Nanobody design against a DUF1127 domain-containing protein from Rhodobacterales

Target sequence: MSISSTHNDTALGDLKHKFASAFQTIAESWNTYRRKRQAYTTTFAELAGLSARDLADLGFSRGDIRRVAREAAEMV
Starting nanobody sequence: QVQLVESGGGLVQPRGSLRLSCAASGFTFGLKIMSWYRQAPGKEREMVSTILVNYGTTNYSDSVKGRFTISRDNAKNTVYLHMNSLKPEDTAVYYCNAKSRYSNPWGQGTQVTVSS

Co-folded model of the target and the binder:
Amino acid sequence: MSISSTHNDTALGDLKHKFASAFQTIAESWNTYRRKRQAYTTTFAELAGLSARDLADLGFSRGDIRRVAREAAEMV
Amino acid sequence: QVQLVESGGGLVQPRGSLRLSCAASGFTFGLKIMSWYRQAPGKEREMVSTILVNYGTTNYSDSVKGRFTISRDNAKNTVYLHMNSLKPEDTAVYYCNAKSRYSNPWGQGTQVTVSS
């Protein structure tokens, strides 16, 4: 009967939408984590490779490197 | 290699604003850090602002915090220094600097003069 099929199709459509939304949210969370981790490691490596003089010329100390890398991760 | 060209300098009134540009050209692969420095007559060159190009992390000298903003347009290999609330003490030649894997080039500078 079309009424019964319509109710079932609507309920299935709602469930499919909820599952697709959940998968998209998980994927977005994983991509966000990956991007933040990459921003941290890239920034850390960029600054860690500088001499103490080069860091000081830029206004940084060795103690700033972790903070700056965390800030880079927060920006993505 | 990398060539840096500064622009946007000029004469401005106190408490005025000015935007400097630094365009990087040539072999820009591996360009990581771009900075603005300035040198007033009789003074040492000093760091003004720095940006880590990949993710846009910024640093400022205490003398310009809250007044100057550095930004980047990676598609154009260009950084900007937006200078607000300018003071006569900001009068200097402003230099762009880039740090890459093999080189640390400097631009030729652009004059900023804040009249009193």

The target is a small, mostly helical protein; DUF1127 marks a domain of unknown function. All structures and effects on binding given here come from computer models, and none has been tested in the laboratory.

The site combines greasy and acidic surface. Target residues A39, T42, E46 and L47 lie on one helix, with D54, D57 and L58 on a second. The loop residues G59 and F60 follow, then a third helix carrying V68, E71, A72 and M75, with V76 just beyond it.

In the starting nanobody, K32 and I33 in CDR1 rest against target E46 and L58. CDR2 does much of the work. T50 meets L58, L52 meets L47, and N54 hydrogen-bonds to E46. Y55 sits among A39, T42 and V76, while T57 touches V68. N59 lies against F60 and hydrogen-bonds to the backbone of L58 and G59. In CDR3, K99 forms a salt bridge with D54 and contacts L58. The framework adds Y37, bonded to the backbone of D57, and M47, which lies against D57 and L58.

1. The first design carries N54→Q + T57→Y, both in CDR2. The pair is predicted to be helpful, and this becomes the best design so far. N54 had a hydrogen bond to target E46, and Q54 gives it up, only grazing T42. T57 reached just V68, whereas Y57 lies against F60, V68, E71 and M75 and hydrogen-bonds to E71. N59 loses its bond to the backbone of G59. The larger, aromatic Y57 probably supplies the gain, but the two mutations are not separated here.

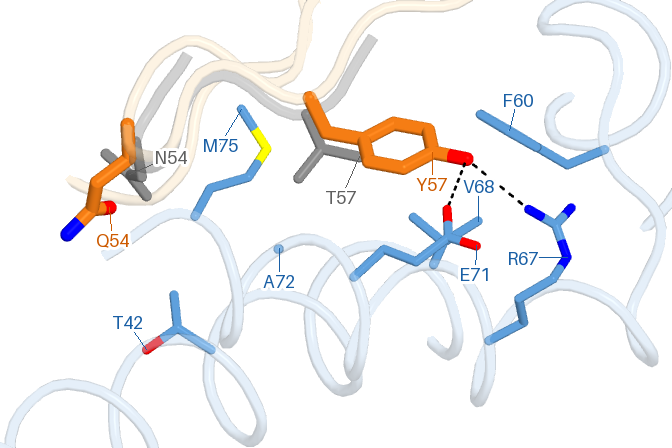
Close-up of N54→Q + T57→Y near target residues T42, F60, V68, E71 and M75, with the old side chains in gray, the new ones in orange and the target's residues in blue. These views use one predicted model apiece and draw its polar contacts as dashes; a bond that most other predictions lack is treated as absent in the text.

2. Next come L31→N in CDR1 and Y55→F in CDR2. Together they make a poorer predicted binder, so neither is kept. L31 had no lasting contact with the target, and N31 only brushes E46. F55 keeps the same neighbors as Y55: A39, T42 and V76. The losses appear elsewhere, as T50 leaves L58 and L52 leaves L47. F55 lacks tyrosine's hydroxyl, which may matter, but the contacts do not show which mutation does the harm.

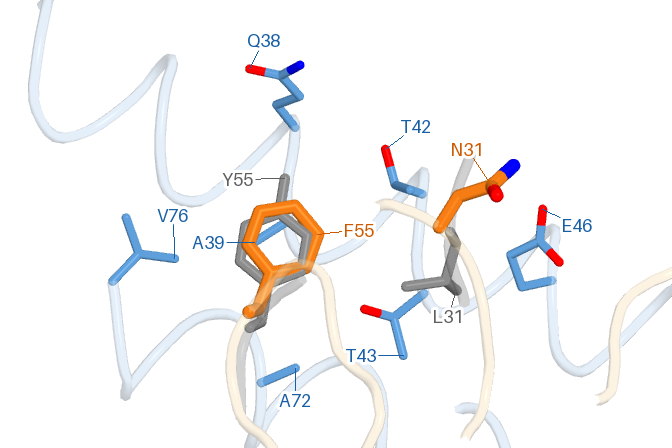
Close-up of L31→N + Y55→F, with target residues A39, T42, E46 and V76 among those drawn.

3. Y57→I replaces the new CDR2 tyrosine with a smaller, greasy side chain. It scores below the best design so far and is dropped. Y57 touched F60, V68, E71 and M75 and bonded to E71. I57 still meets V68, E71 and M75 and adds A72, but it loses F60 and the hydrogen bond. Y55 also gains A72. The likely weakness is that isoleucine's side chain cannot hydrogen-bond at all.

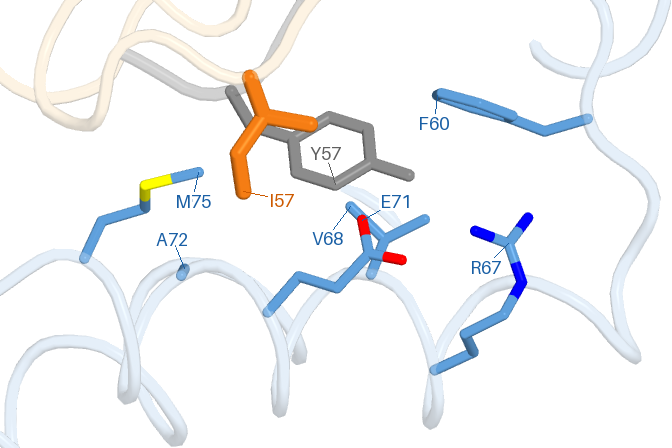
Close-up of Y57→I beside target residues F60, V68, E71, A72 and M75.

4. T50→N changes a CDR2 residue facing target L58. It is predicted to be harmless, scoring about level with the best design so far, and it is not carried forward. T50 simply rested against L58; N50 does the same and adds a hydrogen bond to that residue's backbone. A plausible reading is that the new bond is offset by placing a more polar side chain against a greasy leucine.

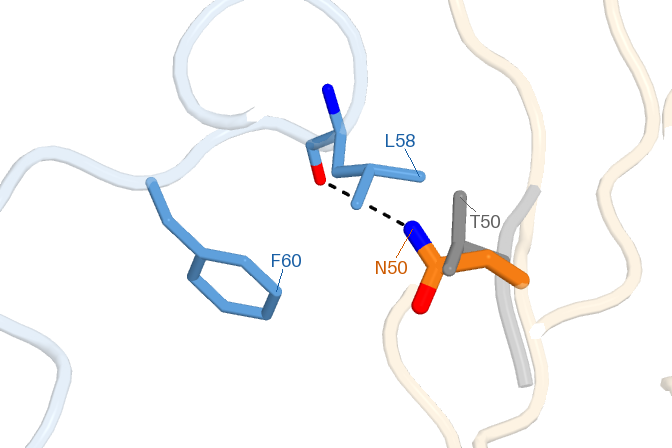
Close-up of T50→N with target residues L58 and F60.

5. G56→P alters the CDR2 residue between Y55 and Y57. It is expected to hurt, and the best design so far stays as it was. G56 merely skimmed target M75, while P56 settles against it. In exchange, Y57 loses both its hydrogen bond to E71 and its contact with M75, and L52 comes away from L47. Proline is much more rigid than glycine, so it may hold this stretch in a shape that suits its neighbors less well.

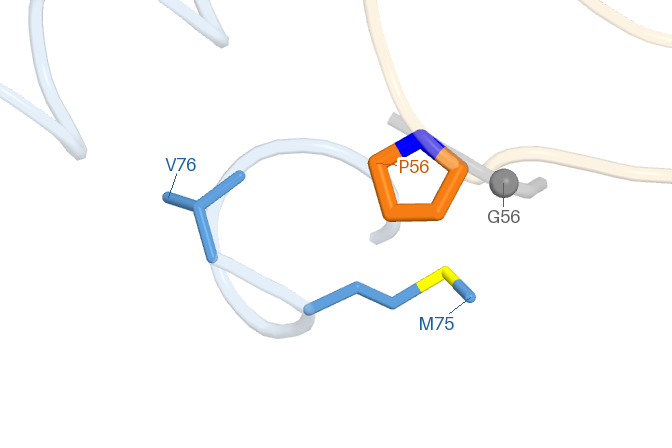
Close-up of G56→P with target residues M75 and V76.

6. Q54→W puts a large aromatic side chain at a CDR2 position that had only grazed T42. Predicted affinity is lower, and Q54 stays. W54 is far from idle: it hydrogen-bonds to target T43 and lies against T43 and E46. Y37 and M47 also gain contacts with D57, and Y55 gains A72. Against that, L52 loses L47, Y55 loses T42 and Y57 loses V68. The bulk of tryptophan probably disturbs the neighboring CDR2 contacts.

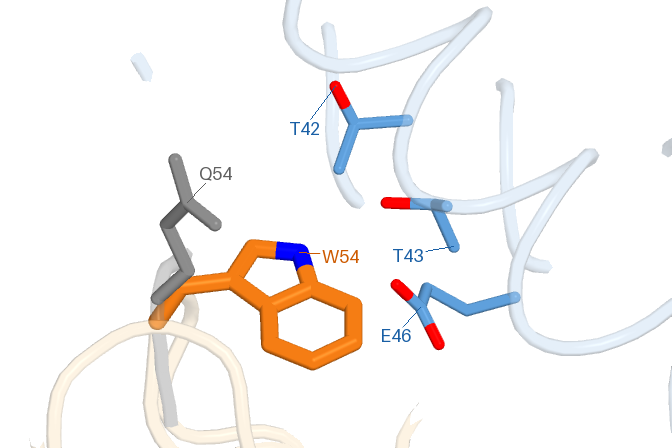
Close-up of Q54→W with target residues T42, T43 and E46.

7. Y57→K tries a long, positively charged side chain near target E71. The result is a poorer predicted binder, and Y57 remains. K57 touches only F60, losing V68, M75 and both the contact and the hydrogen bond with E71. Y37 gains a hydrogen bond to D57, Y55 gains A72, and the backbone of R101 bonds to E46, but L52 loses L47 and N59 loses F60. Opposite charge alone is evidently not enough here, since the model shows no salt bridge between K57 and E71.

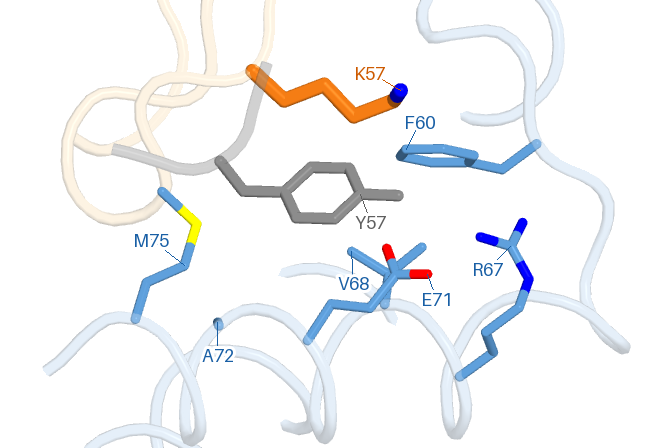
Close-up of Y57→K near target residues F60, V68, E71, A72 and M75.

8. I33→L is a subtle swap in CDR1, between two greasy side chains of similar size. It is nonetheless expected to hurt, and I33 is kept. In the best design so far, I33 touches both L50 and L58 of the target; L33 holds only L58. Because greasiness and size hardly change, the difference in side-chain shape is the likeliest cause.

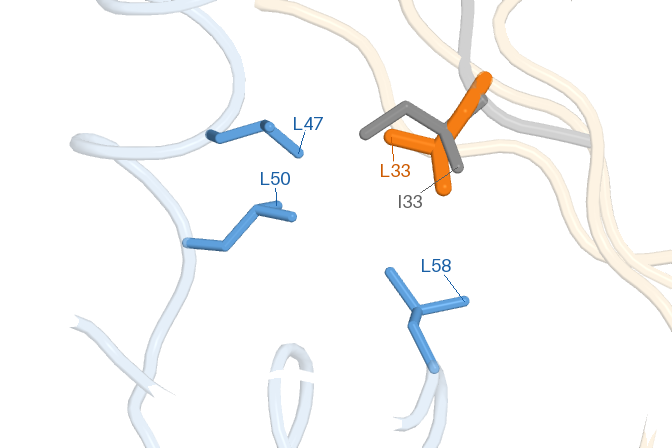
Close-up of I33→L with target residues L47, L50 and L58.

9. N59→Y enlarges a CDR2 residue beside target F60. The design scores below the best so far and is set aside. N59 had bonded to the backbone of L58 while resting against F60; Y59 keeps F60 but loses the bond. L52 trades L47 for T43, and Y55 loses V76. K99 gains L50, and N104 gains a hydrogen bond to D54. The lost backbone bond is a reasonable explanation, with tyrosine's size perhaps adding to the disturbance.

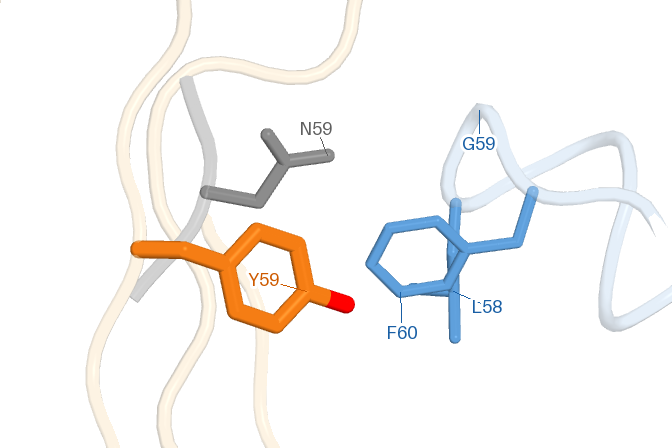
Close-up of N59→Y with target residues L58, G59 and F60.

10. Y57→N swaps the large CDR2 aromatic for a small polar side chain. It is a better predicted binder and becomes the best design so far. The contacts with F60, E71 and M75 go, along with the bond to E71. N57 instead hydrogen-bonds to the backbone of V68 and lies against V68 and A72. Y55 gains A72, N59 regains its bond to the backbone of G59, and K99 loses D54. Asparagine may suit this spot because it is compact yet can still hydrogen-bond.

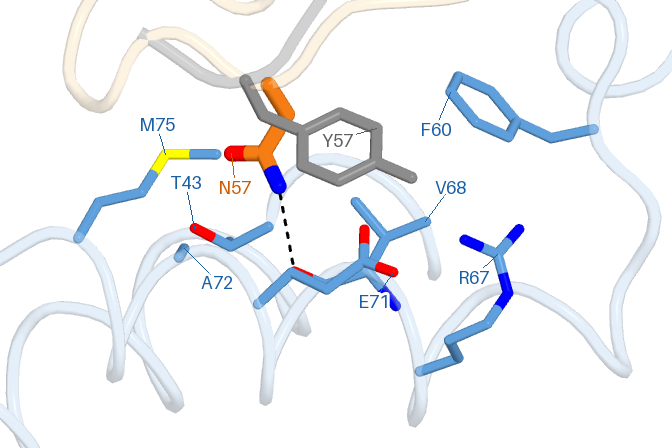
Close-up of Y57→N with target residues F60, V68, E71, A72 and M75.

11. T50→V returns to the CDR2 position facing L58, this time with a greasy side chain. It is predicted to be helpful and is carried forward as the best design so far. T50 met only L58, whereas V50 meets L58 and F60. K99 also recovers its contact with D54. Valine is about the size of threonine but lacks the hydroxyl, so it probably fits better against these two greasy target residues.

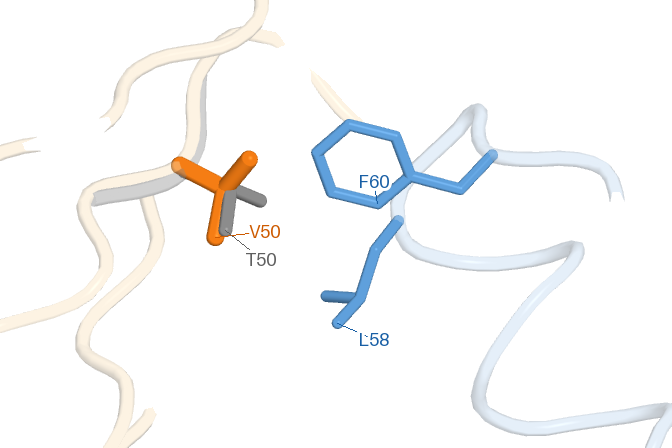
Close-up of T50→V with target residues L58 and F60.

12. K32→R in CDR1 is combined with N59→S in CDR2. The pair scores below the best design so far, and both changes are dropped. K32 had rested against E46; R32 finds no lasting contact. S59 still touches F60 but loses both of N59's bonds, to the backbone of L58 and G59. V50 loses F60, L52 loses L47 and N57 no longer lies against V68, while Y37 gains D57. Serine's shorter side chain may not reach the backbone, though this pair alone cannot divide the blame.

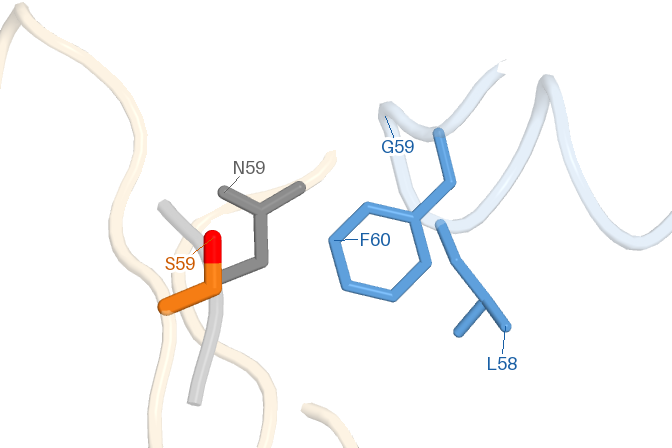
Close-up of N59→S with target residues L58, G59 and F60.

13. S35→R places a long, positive side chain in CDR1, near the acidic part of the site. Predicted affinity is lower, and S35 stays. S35 had only skimmed L58, while R35 forms salt bridges with D54 and D57. Yet the whole nanobody shifts on the target. K32 leaves E46, and both I33 and M47 leave L58, although I33 gains D54 and L52 gains L58 and F60. The bulk of arginine probably forces this move, at a cost the new charge pairs do not repay.

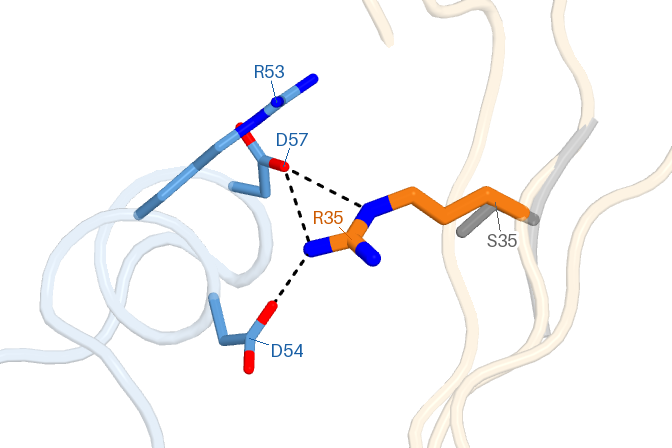
Close-up of S35→R with target residues R53, D54 and D57, the old binder laid onto the new pose.

14. N57→Y brings the tyrosine back, now alongside V50. It is predicted to be strongly harmful, scoring far below the best design so far, and N57 is retained. Y57 touches F60, V68, E71 and M75 and hydrogen-bonds to R67 and E71, more contacts than N57 makes. It gives up the bond to the backbone of V68, Y55 loses A72, and N59 loses its bond to the backbone of G59. Tyrosine's size may disturb those neighbors, but the contacts do not account for so large a drop.

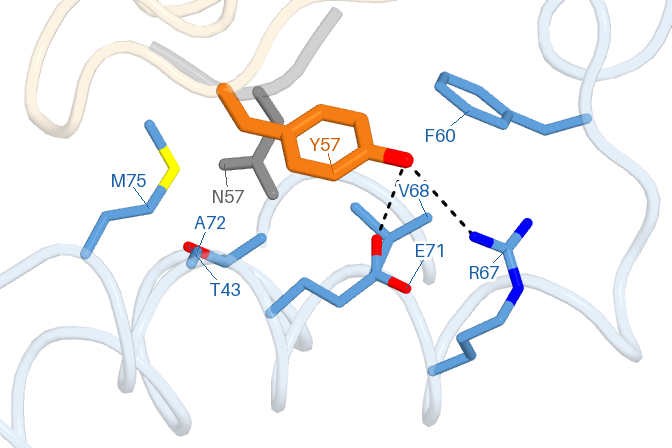
Close-up of N57→Y with target residues F60, R67, V68, E71 and M75.

15. K32→R is now tested alone in CDR1. It makes a poorer predicted binder, and K32 stays. The positive charge is preserved, yet R32 only skims E46, where K32 had rested firmly. V50 also loses F60, while K99 gains L50. Since the charge is unchanged, arginine's different size and shape are the likelier problem.

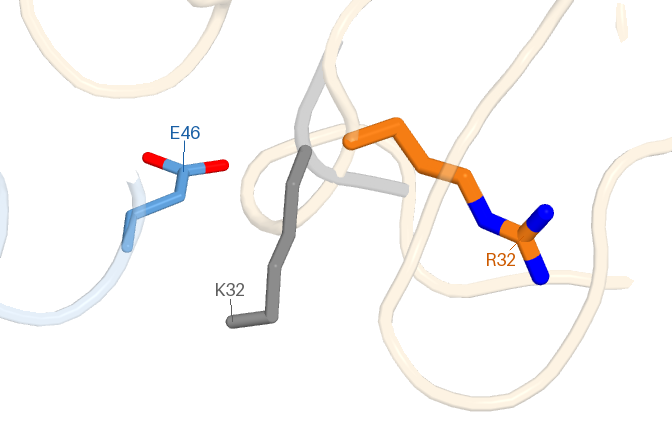
Close-up of K32→R with target residue E46.

16. Y55→W enlarges the aromatic side chain at the center of the CDR2 contacts. It is expected to hurt badly, falling far below the best design so far, so Y55 remains. W55 keeps A39, A72 and V76, adds Q38, and hydrogen-bonds to T42. The one contact lost elsewhere is K99 with D54. Tryptophan may simply be too large here, but the contacts leave most of the drop unexplained.

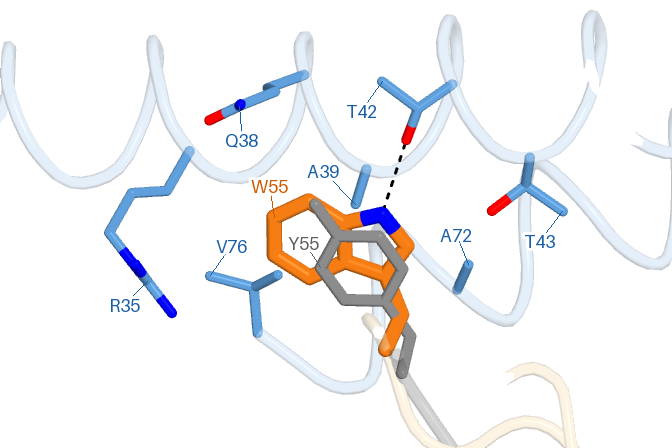
Close-up of Y55→W with target residues Q38, A39, T42, A72 and V76.

The best design overall is therefore the one from paragraph 11, which differs from the starting nanobody by T50→V, N54→Q and T57→N. It scores far above the start, though confidence in its modeled interface is only moderate.

Final nanobody sequence: QVQLVESGGGLVQPRGSLRLSCAASGFTFGLKIMSWYRQAPGKEREMVSVILVQYGNTNYSDSVKGRFTISRDNAKNTVYLHMNSLKPEDTAVYYCNAKSRYSNPWGQGTQVTVSS

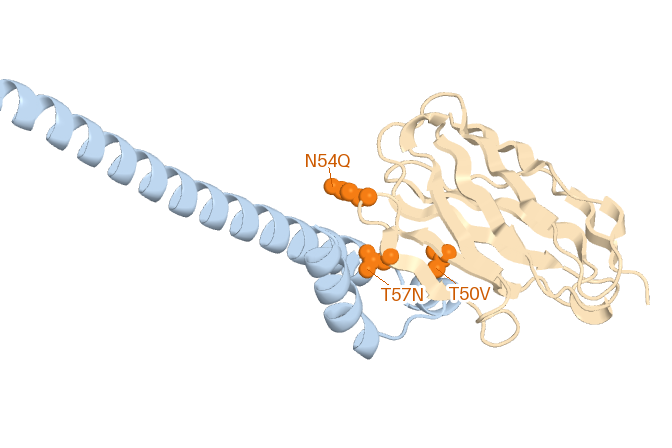
The whole final complex, with the target in pale blue, the binder in pale orange and the side chains that differ from the start shown as orange spheres.

What this target wants from a binder, as far as the predictions go, is a close-fitting CDR2 supported by CDR1. Position 50 favors a compact, greasy side chain against target L58 and F60: valine beats threonine, and asparagine only matches threonine. Position 57 favors a small side chain that can hydrogen-bond, and asparagine does this through the backbone of V68. Tyrosine, isoleucine and lysine all score lower there, even when they make more contacts.

At position 59, the predictions favor asparagine, which touches F60 and bonds to the backbone of L58 and G59. Tyrosine does worse, and serine did so only alongside K32→R, which is harmful by itself. Y55 is best left alone: tryptophan is strongly harmful, while phenylalanine was tried only together with L31→N. In CDR1, I33 suits L50 and L58 better than leucine does, and K32 suits E46 better than arginine.

Position 54 is less settled. Glutamine is better than tryptophan, but its advantage over the original asparagine was never tested separately from the change at 57. The predictions also advise against proline at 56 and arginine at 35. The broader lesson is that a new contact, even a salt bridge, is expected to help only if the surrounding contacts survive it.